Reshaping a minibinder against an Enterobacterales conjugal transfer protein

The starting design was a 65-residue minibinder whose three helices lay against a mostly helical face of a conjugal transfer protein from Enterobacterales. All structures and binding changes described here came from computation, and none was measured.

Target: MIDLPPLRPSEINHLNSVNNCIYLAANHYQVEPDILKSIVLTEGTKIGQQVRNTNNSVDMSVMGINTIHLPELSKYNIDKDILLSNPCLNVMIGAWLLKSHLSKVDIRDPKAYWRAIGNYNSKTPKFNLKYQQLIWNNLRRVRAGYVQTTYSITENTKR

Starting design: MTKEEFRSMLRPLLEMAEKIERDGSSADARQFASSSSSSSSRREARERLKRFIDFLRRLIRKLDR

Modelled complex:
């Protein structure tokens, strides 16, 4: 058993603030909800927050949607302000991006599956592998702290 | 992303937002439309949700043309 820190109260509150959005997106795209929770924790961006990268692109809000996606989204009248101010839409778009990577691989192959998860952050092998490790660690934190974070599932359902 | 993929993404968002509006849950409304303050009033959360619902309806109508 790896000795990981439990989720902090601020992390629990953050996940709870978008819980319905996470489960909606997970159901719609048929991805694991705990993976989406781990992405949210790994990105660490609060609702409405912007985080600048070294290449001057910006990661936007809960799922850390990068501004590189704005040209495509603007065709549908989704601009930066909309992504920053609408957390459920942000989560849905993030889940769509994750699914776009997962759909290119056989998800029954663990190495391919985790490579695709790493592609959410980068296709560059070094950064991809680091992201996989971060997602894996936060996935275990989410699952170990599962009893602490839920308002509906502590007694009955998801493992 | 194709137009069809985007339309399919918006429909479940709209459906859940409309359900939350009908049910009158201010806590659930806050999950759909952000607030800069955790102390924002029940009325403010519902108004933001209504604007988001209107926004989604306009987007879907535009995509259906």
């Amino acid at each position: 058993m790896i000795d990981l820190p439990p989720l902090r109260p601020s992390e629990i509150n953050h996940l709870n603030s978008v819980n319905n959005c996470i489960y909606l997106a997970a159901n719609h795209y048929q991805v694991e909800p705990d993976i989406l929770k781990s992405i949210v924790l790994t990105e660490g961006t609060k609702i409405g927050q912007q985080v600048r990268n070294t290449n001057n692109s910006v990661d936007m809000s809960v799922m850390g949607i990068n501004t590189i996606h704005l040209p495509e989204l603007s065709k549908y009248n989704i601009d930066k302000d909309i992504l920053l101010s609408n957390p459920c839409l942000n989560v849905m778009i993030g889940a769509w991006l994750l699914k776009s990577h997962l759909s290119k691989v056989d998800i029954r192959d663990p190495k391919a599956y985790w490579r695709a998860i790493g592609n959410y952050n980068s296709k560059t092998p070094k950064f991809n592998l680091k992201y996989q490790q971060l997602i894996w660690n936060n996935l275990r934190r989410v699952r170990a702290g599962y009893v602490q974070t839920t308002y509906s599932i502590t007694e009955n359902t998801k493992r | 992303m194709t137009k069809e993929e985007f339309r399919s993404m918006l429909r479940p968002l709209l459906e859940m937002a409309e359900k939350i509006e009908r049910d009158g849950s201010s806590a659930d409304a806050r999950q759909f439309a952000s607030s800069s303050s955790s102390s924002s009033s029940r009325r403010e959360a519902r108004e933001r949700l209504k604007r988001f619902i209107d926004f989604l309806r306009r987007l879907i109508r535009k995509l259906d043309r």

The binder's first helix set Met9 against target Met92, Ile93 and Trp96, and Leu13 against target Leu24, Cys88, Leu89 and Met92. Its second helix passed target Ser17, Asn19 and Asn20, while its third reached target Tyr76, Ile78, Ile82, Asn86 and Leu89. This design was the first lead, and each step made swaps in the current lead's sequence.

The first step swapped Glu5 to Lys and Met9 to Asn. Glu5 had grazed target Trp96, and Met9 had rested on target Met92, Ile93 and Trp96. Compared with the current lead, the pair was predicted to reduce affinity sharply. Lys5 found no stable partner, and Asn9 hydrogen-bonded to target His28 and Tyr29. Those bonds probably could not make up for uncovering a hydrophobic patch.

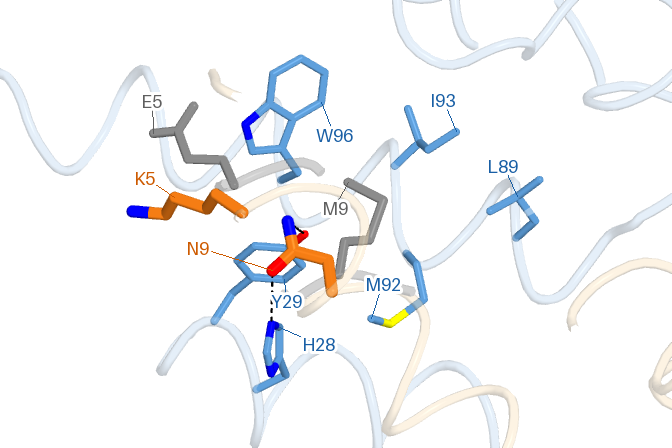
Met9 to Asn and Glu5 to Lys near target His28, Tyr29, Met92 and Trp96, with old side chains gray, new ones orange and target residues blue. These views use one predicted model apiece and draw its polar contacts as dashes; the description keeps to bonds found in a majority of the models.

Next came Gln31 to Glu and Leu63 to His. Gln31 had touched target Ser17 and bonded to the backbone of target Asn19 and Asn20, while Leu63 had leaned on target Tyr76. In this mutant, predicted binding was preserved. Both replacements kept the old contacts, adding hydrogen bonds to target Asn20 and Asn77 respectively, but binder Asp28 lost its bond to target Asn20. The gains and losses may have cancelled, and the lead stayed.

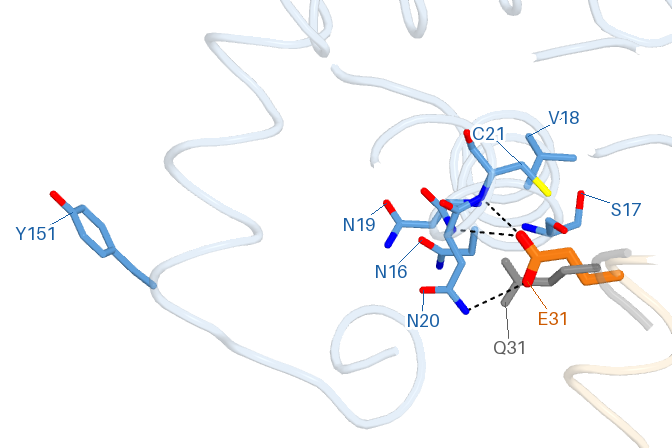
Gln31 to Glu beside target Ser17, Asn19 and Asn20.

The third step combined Met1 to Ala with Leu10 to Phe. Met1 had touched target Trp96 and made backbone hydrogen bonds to target Glu72 and Tyr76, whereas Leu10 had only skimmed target Leu89. After these swaps, the binder was expected to bind as before. Ala1 lost its contacts, but Phe10 reached target Ile78 and Leu89, perhaps replacing one hydrophobic contact with another. Neither swap was kept.

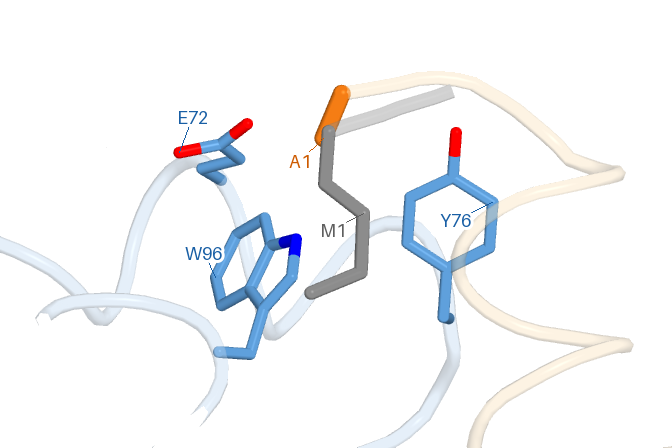
Met1 to Ala near target Glu72, Tyr76 and Trp96.

Four swaps followed: Leu13 to Phe, Phe32 to Trp, Phe55 to His and Lys62 to Gln. Leu13 had sat among target Leu24, Cys88, Leu89 and Met92. Phe32 had touched target Cys88, Phe55 had covered target Ile78 and Ile82, and Lys62 had brushed target Asn77. The change hurt predicted binding badly, and no reliable placement of the binder emerged. Enlarging two neighbors of target Cys88 might have crowded the interface, but there were no contacts to confirm it.

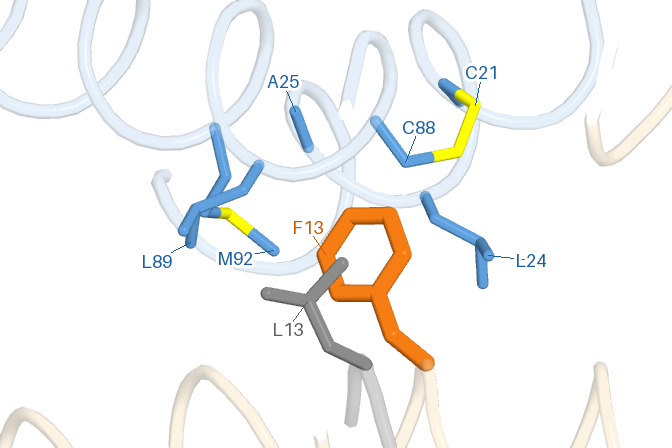
Leu13 to Phe among target Leu24, Cys88, Leu89 and Met92.

The fifth step swapped Leu13 to Ala and Asp28 to Arg, replacing the leucine in that hydrophobic cluster and the aspartate bonded to target Asn20. Here the swaps kept modelled binding steady. The binder sat differently, however, with Ala13 against target His28 and Arg28 against target Tyr23. The result therefore said little about whether the original arrangement could spare its leucine. The lead was unchanged.

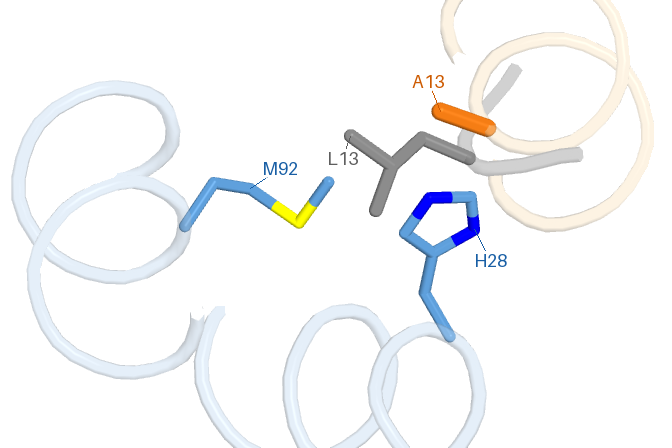
Leu13 to Ala near target His28 and Met92, with the old binder laid onto the new pose.

The next variant carried Thr2 to Trp, Phe6 to Met, Leu13 to Trp and Lys62 to His. Thr2 and Lys62 had lightly touched target Tyr76 and Asn77 respectively, Phe6 had rested on target Tyr76 and Ile78, and Leu13 had occupied its cluster. Against the current lead, the set was predicted to reduce affinity severely, and the binder's position was uncertain. Both variants with an aromatic ring at 13 had now lost a dependable pose, suggesting limited room there, though each carried three other swaps.

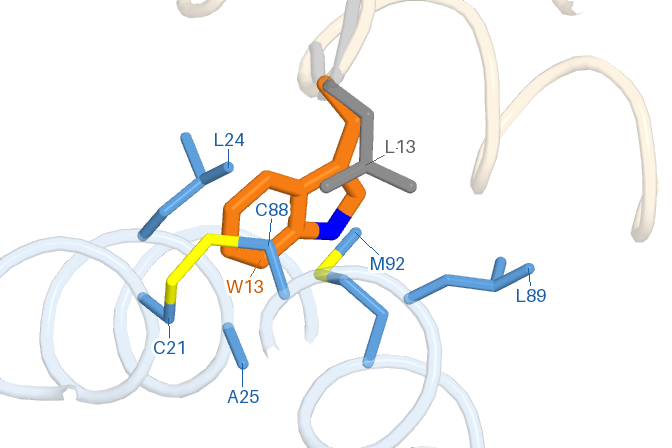
Leu13 to Trp among target Leu24, Cys88, Leu89 and Met92, with the variant laid onto the earlier design's pose.

The seventh step paired Met9 to Ala with Leu59 to His. Met9 had spanned target Met92, Ile93 and Trp96, and Leu59 had hovered by target Tyr76, Asn77 and Ile78. Predicted binding of this mutant was greatly diminished. His59 bonded to the backbone of target Tyr76, but Ala9 reached only target Met92. Like asparagine, alanine was probably too short to cover the patch, although the histidine may have shared the blame.

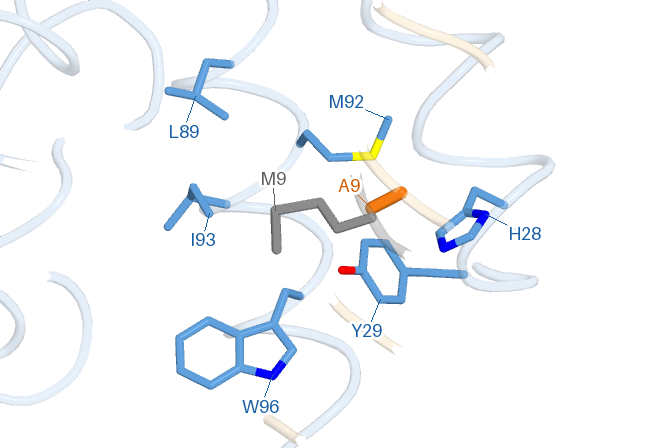
Met9 to Ala facing target Met92, Ile93 and Trp96.

Then came Met16 to Glu and Arg46 to Met. Met16 had lain on target Asn20 and Leu24, and Arg46 had no lasting partner. Afterward, the modelled binder likely bound much as before, so the lead remained. Glu16 still touched target Leu24, and Met46 stayed clear. Position 16 may have been exposed enough for a side chain's carbon stem to pack while its charged tip faced water.

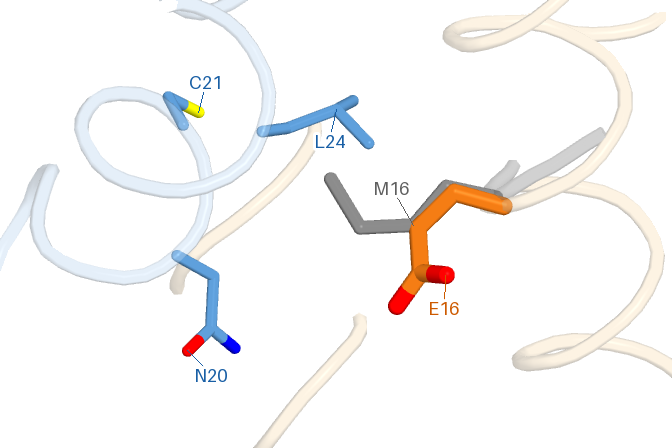
Met16 to Glu beside target Asn20, Cys21 and Leu24.

The ninth step swapped Lys3 to Ile, Phe6 to Tyr, Leu10 to Ile and Pro12 to Leu. Lys3 had made a backbone hydrogen bond to target Tyr76, and Phe6 had touched target Tyr76 and Ile78. Leu10 had grazed target Leu89, and Pro12 had met target Leu24 and His28. The change hurt computed binding considerably. The new residues kept similar neighbors, but Ile3 lacked the old bond, binder Ser8 lost its bond to target His28, and binder Met9 left target Trp96. The first helix may have settled less snugly, with no single swap clearly responsible.

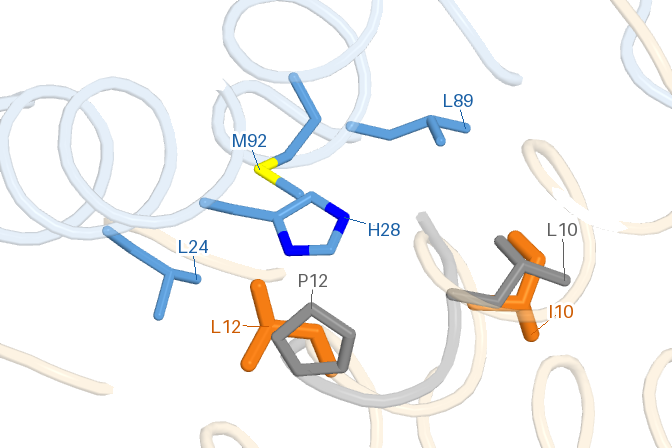
Pro12 to Leu and Leu10 to Ile near target Leu24, His28, Leu89 and Met92.

Met16 to Arg and Asp28 to Ser came next. Both old residues had contacted target Asn20, and Met16 had also touched target Leu24. Here the swaps left predicted binding steady and were not kept. Arg16 stayed on target Leu24, while Ser28 hardly reached target Asn20. With either charge tolerated at 16, that position appeared undemanding.

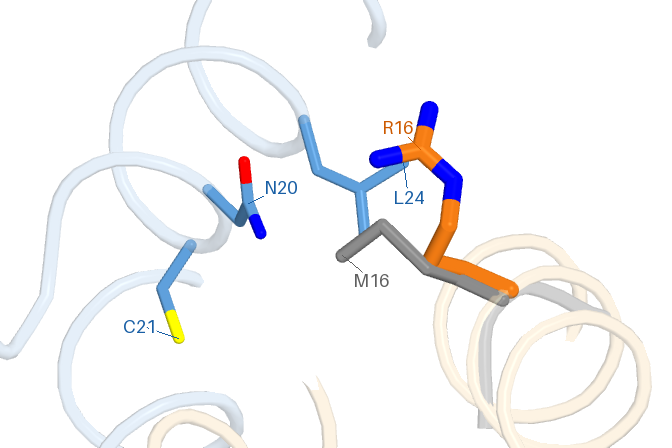
Met16 to Arg beside target Asn20, Cys21 and Leu24.

The eleventh step swapped Lys3 to Gln and Leu13 to Ile. Lys3 had bonded to target Tyr76, and Leu13 had bridged target Leu24, Cys88, Leu89 and Met92. Relative to the current lead, the pair was predicted to reduce affinity. Gln3 touched target Tyr76 without the bond, and Ile13 missed target Leu24. Isoleucine branches closer to the backbone than leucine, so shape may have mattered even at equal size.

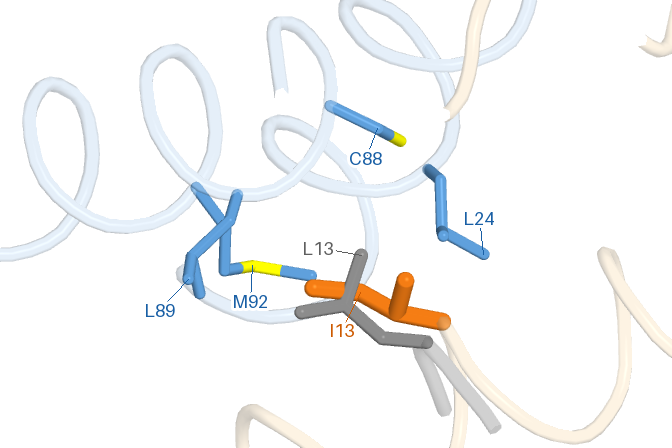
Leu13 to Ile among target Leu24, Cys88, Leu89 and Met92.

Another variant joined Leu13 to Thr with Leu59 to Phe. Leu13 had its four hydrophobic neighbors, while Leu59 had just reached target Tyr76, Asn77 and Ile78. The mutant's predicted binding was much diminished. Phe59 packed against target Asn77, Ile78 and Ile82, but Thr13 retained only target Leu24, and binder Met9 lost target Trp96. A small polar residue plausibly left the cluster underfilled in this pose, though the ring at 59 could also have displaced the binder.

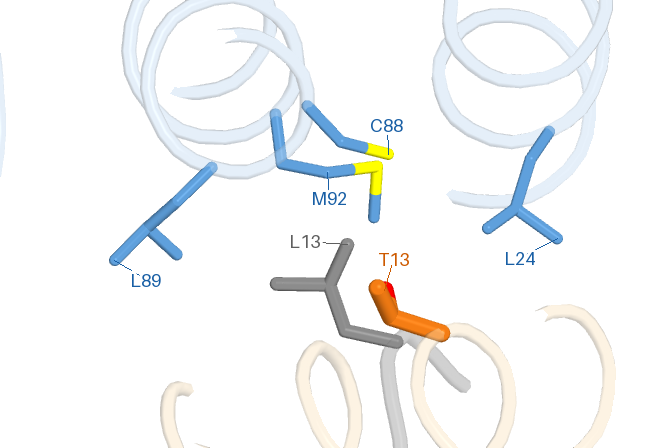
Leu13 to Thr among target Leu24, Cys88, Leu89 and Met92.

The thirteenth step swapped Phe6 to Met and Gln31 to Phe. Phe6 had rested on target Tyr76 and Ile78, and Gln31 had touched target Ser17 and bonded to target Asn19 and Asn20. After these swaps, the binder was predicted to bind tighter, and it became the lead. Met6 kept both partners, while Phe31 touched only target Ser17. Binder Ser8 added a hydrogen bond to target His28, and binder Leu59 settled on target Tyr76. Flexible methionine may have eased the packing, but it had also appeared in the much poorer sixth variant, and its effect was never isolated.

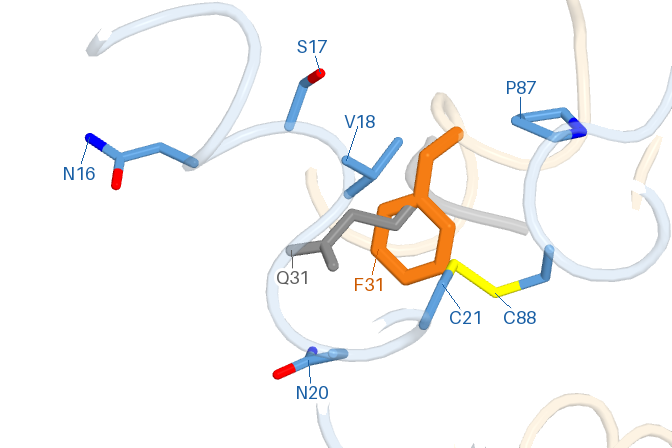
Gln31 to Phe near target Ser17, Asn20 and Cys88.

That lead then received Ser26 to Val, Phe31 to Gln, Phe32 to Thr and Ser34 to Gly. Ser26 had no stable contact, Phe31 had touched target Ser17, Phe32 had touched target Cys88, and Ser34 had paired backbones with target Ser85. The change helped predicted binding, and all four swaps were carried forward. Val26 remained unengaged, but the restored Gln31 now paired backbones with target Asn19 and Asn20. Thr32 bonded to target Asn20, and Gly34 bonded to the backbone of target Ser17. Shedding two rings and gaining glycine's freedom may have let this segment nestle against a polar surface.

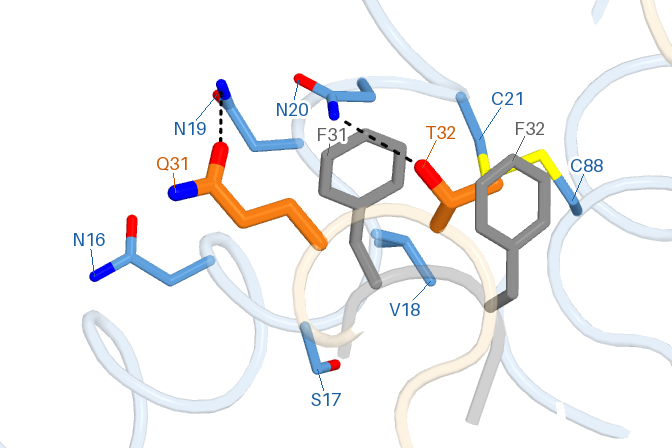
Phe31 to Gln and Phe32 to Thr near target Ser17, Asn19 and Asn20, with the old binder laid onto the new pose.

The fifteenth step swapped Ser41 to Thr and Phe55 to Leu. Ser41 had stood clear of the target, and Phe55 by now lay on target Ile82, Asn86 and Leu89. Here the swaps raised predicted binding, giving a new lead. Thr41 also stood clear, while Leu55 kept target Ile82 and Asn86. Binder Phe52 took up target Leu89, and binder Lys62 met target Asn77. The smaller leucine may have let the third helix settle, although a contribution from the loop swap could not be excluded.

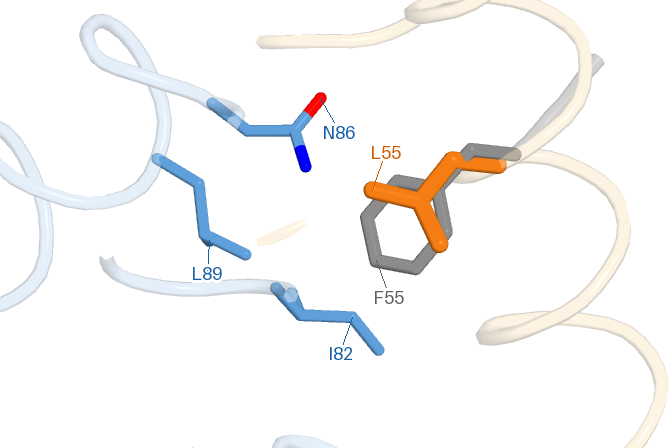
Phe55 to Leu against target Ile82, Asn86 and Leu89.

Pro12 to Ala and Lys19 to Ala followed. Pro12 had touched target Leu24, and Lys19 had no regular partner. Compared with the current lead, the pair was predicted to preserve affinity, and it was not adopted. Ala12 only grazed the target, Ala19 stayed clear, and binder Ser8 lost its backbone bond to target His28. Close packing at 12 thus seemed dispensable.

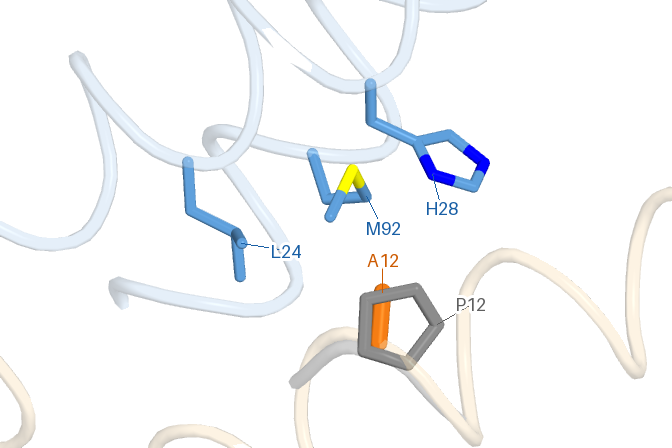
Pro12 to Ala near target Leu24, His28 and Met92.

The seventeenth step swapped Met6 to Tyr, Gln31 to His, Gly34 to Tyr and Ser38 to Gln. Met6 had rested on target Tyr76 and Ile78, Gln31 and Gly34 had bonded to target Asn19, Asn20 and Ser17, and Ser38 had brushed target Asn13. Predicted binding of the mutant was diminished. Tyr6 added target Leu73, but His31 merely touched target Asn16 and Ser17, Tyr34 faintly met target Ile47 and Pro87, and Gln38 had no partner. Losing the hydrogen bonds at 31 and 34 was a plausible cause.

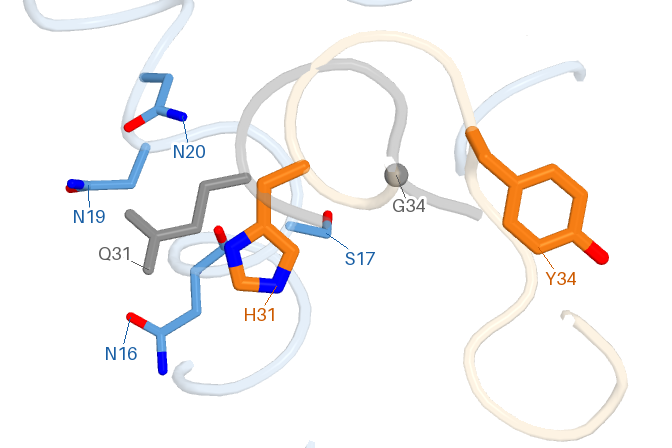
Gln31 to His and Gly34 to Tyr near target Asn16, Ser17, Asn19 and Asn20.

The best design overall came from the fifteenth step. It carried Phe6 to Met, Ser26 to Val, Phe32 to Thr, Ser34 to Gly, Ser41 to Thr and Phe55 to Leu. It was predicted to bind far better than the start, with a confidently modelled interface.

Final design: MTKEEMRSMLRPLLEMAEKIERDGSVADARQTAGSSSSSSTRREARERLKRFIDLLRRLIRKLDR

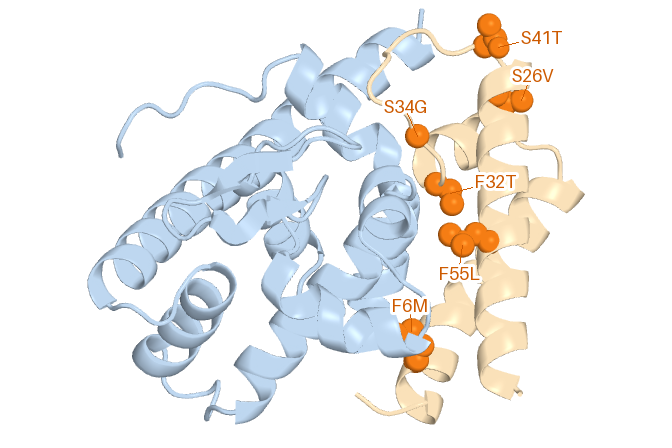
The whole final complex, with the target pale blue, the binder pale orange and side chains that differ from the start as orange spheres.

For this target, the predictions favored a closely fitted hydrophobic center: binder Met9 stretched across target Met92, Ile93 and Trp96, and binder Leu13 among target Leu24, Cys88, Leu89 and Met92. Around it they favored binder Met6 on target Tyr76 and Ile78, with binder Phe52 and Leu55 covering target Ile82, Asn86 and Leu89. Along target Ser17, Asn19 and Asn20, the best arrangement used polar or small residues, binder Gln31, Thr32 and Gly34, and leaned heavily on backbone hydrogen bonds. Binder position 16 accepted either charge, and 12 accepted alanine.

Since swaps always came in groups, the cautions were tentative. The predictions argued against short side chains at binder position 9, aromatic or beta-branched ones at 13, tyrosine at 6 and rings at 59, and against buying a new hydrogen bond at the cost of hydrophobic packing in the center.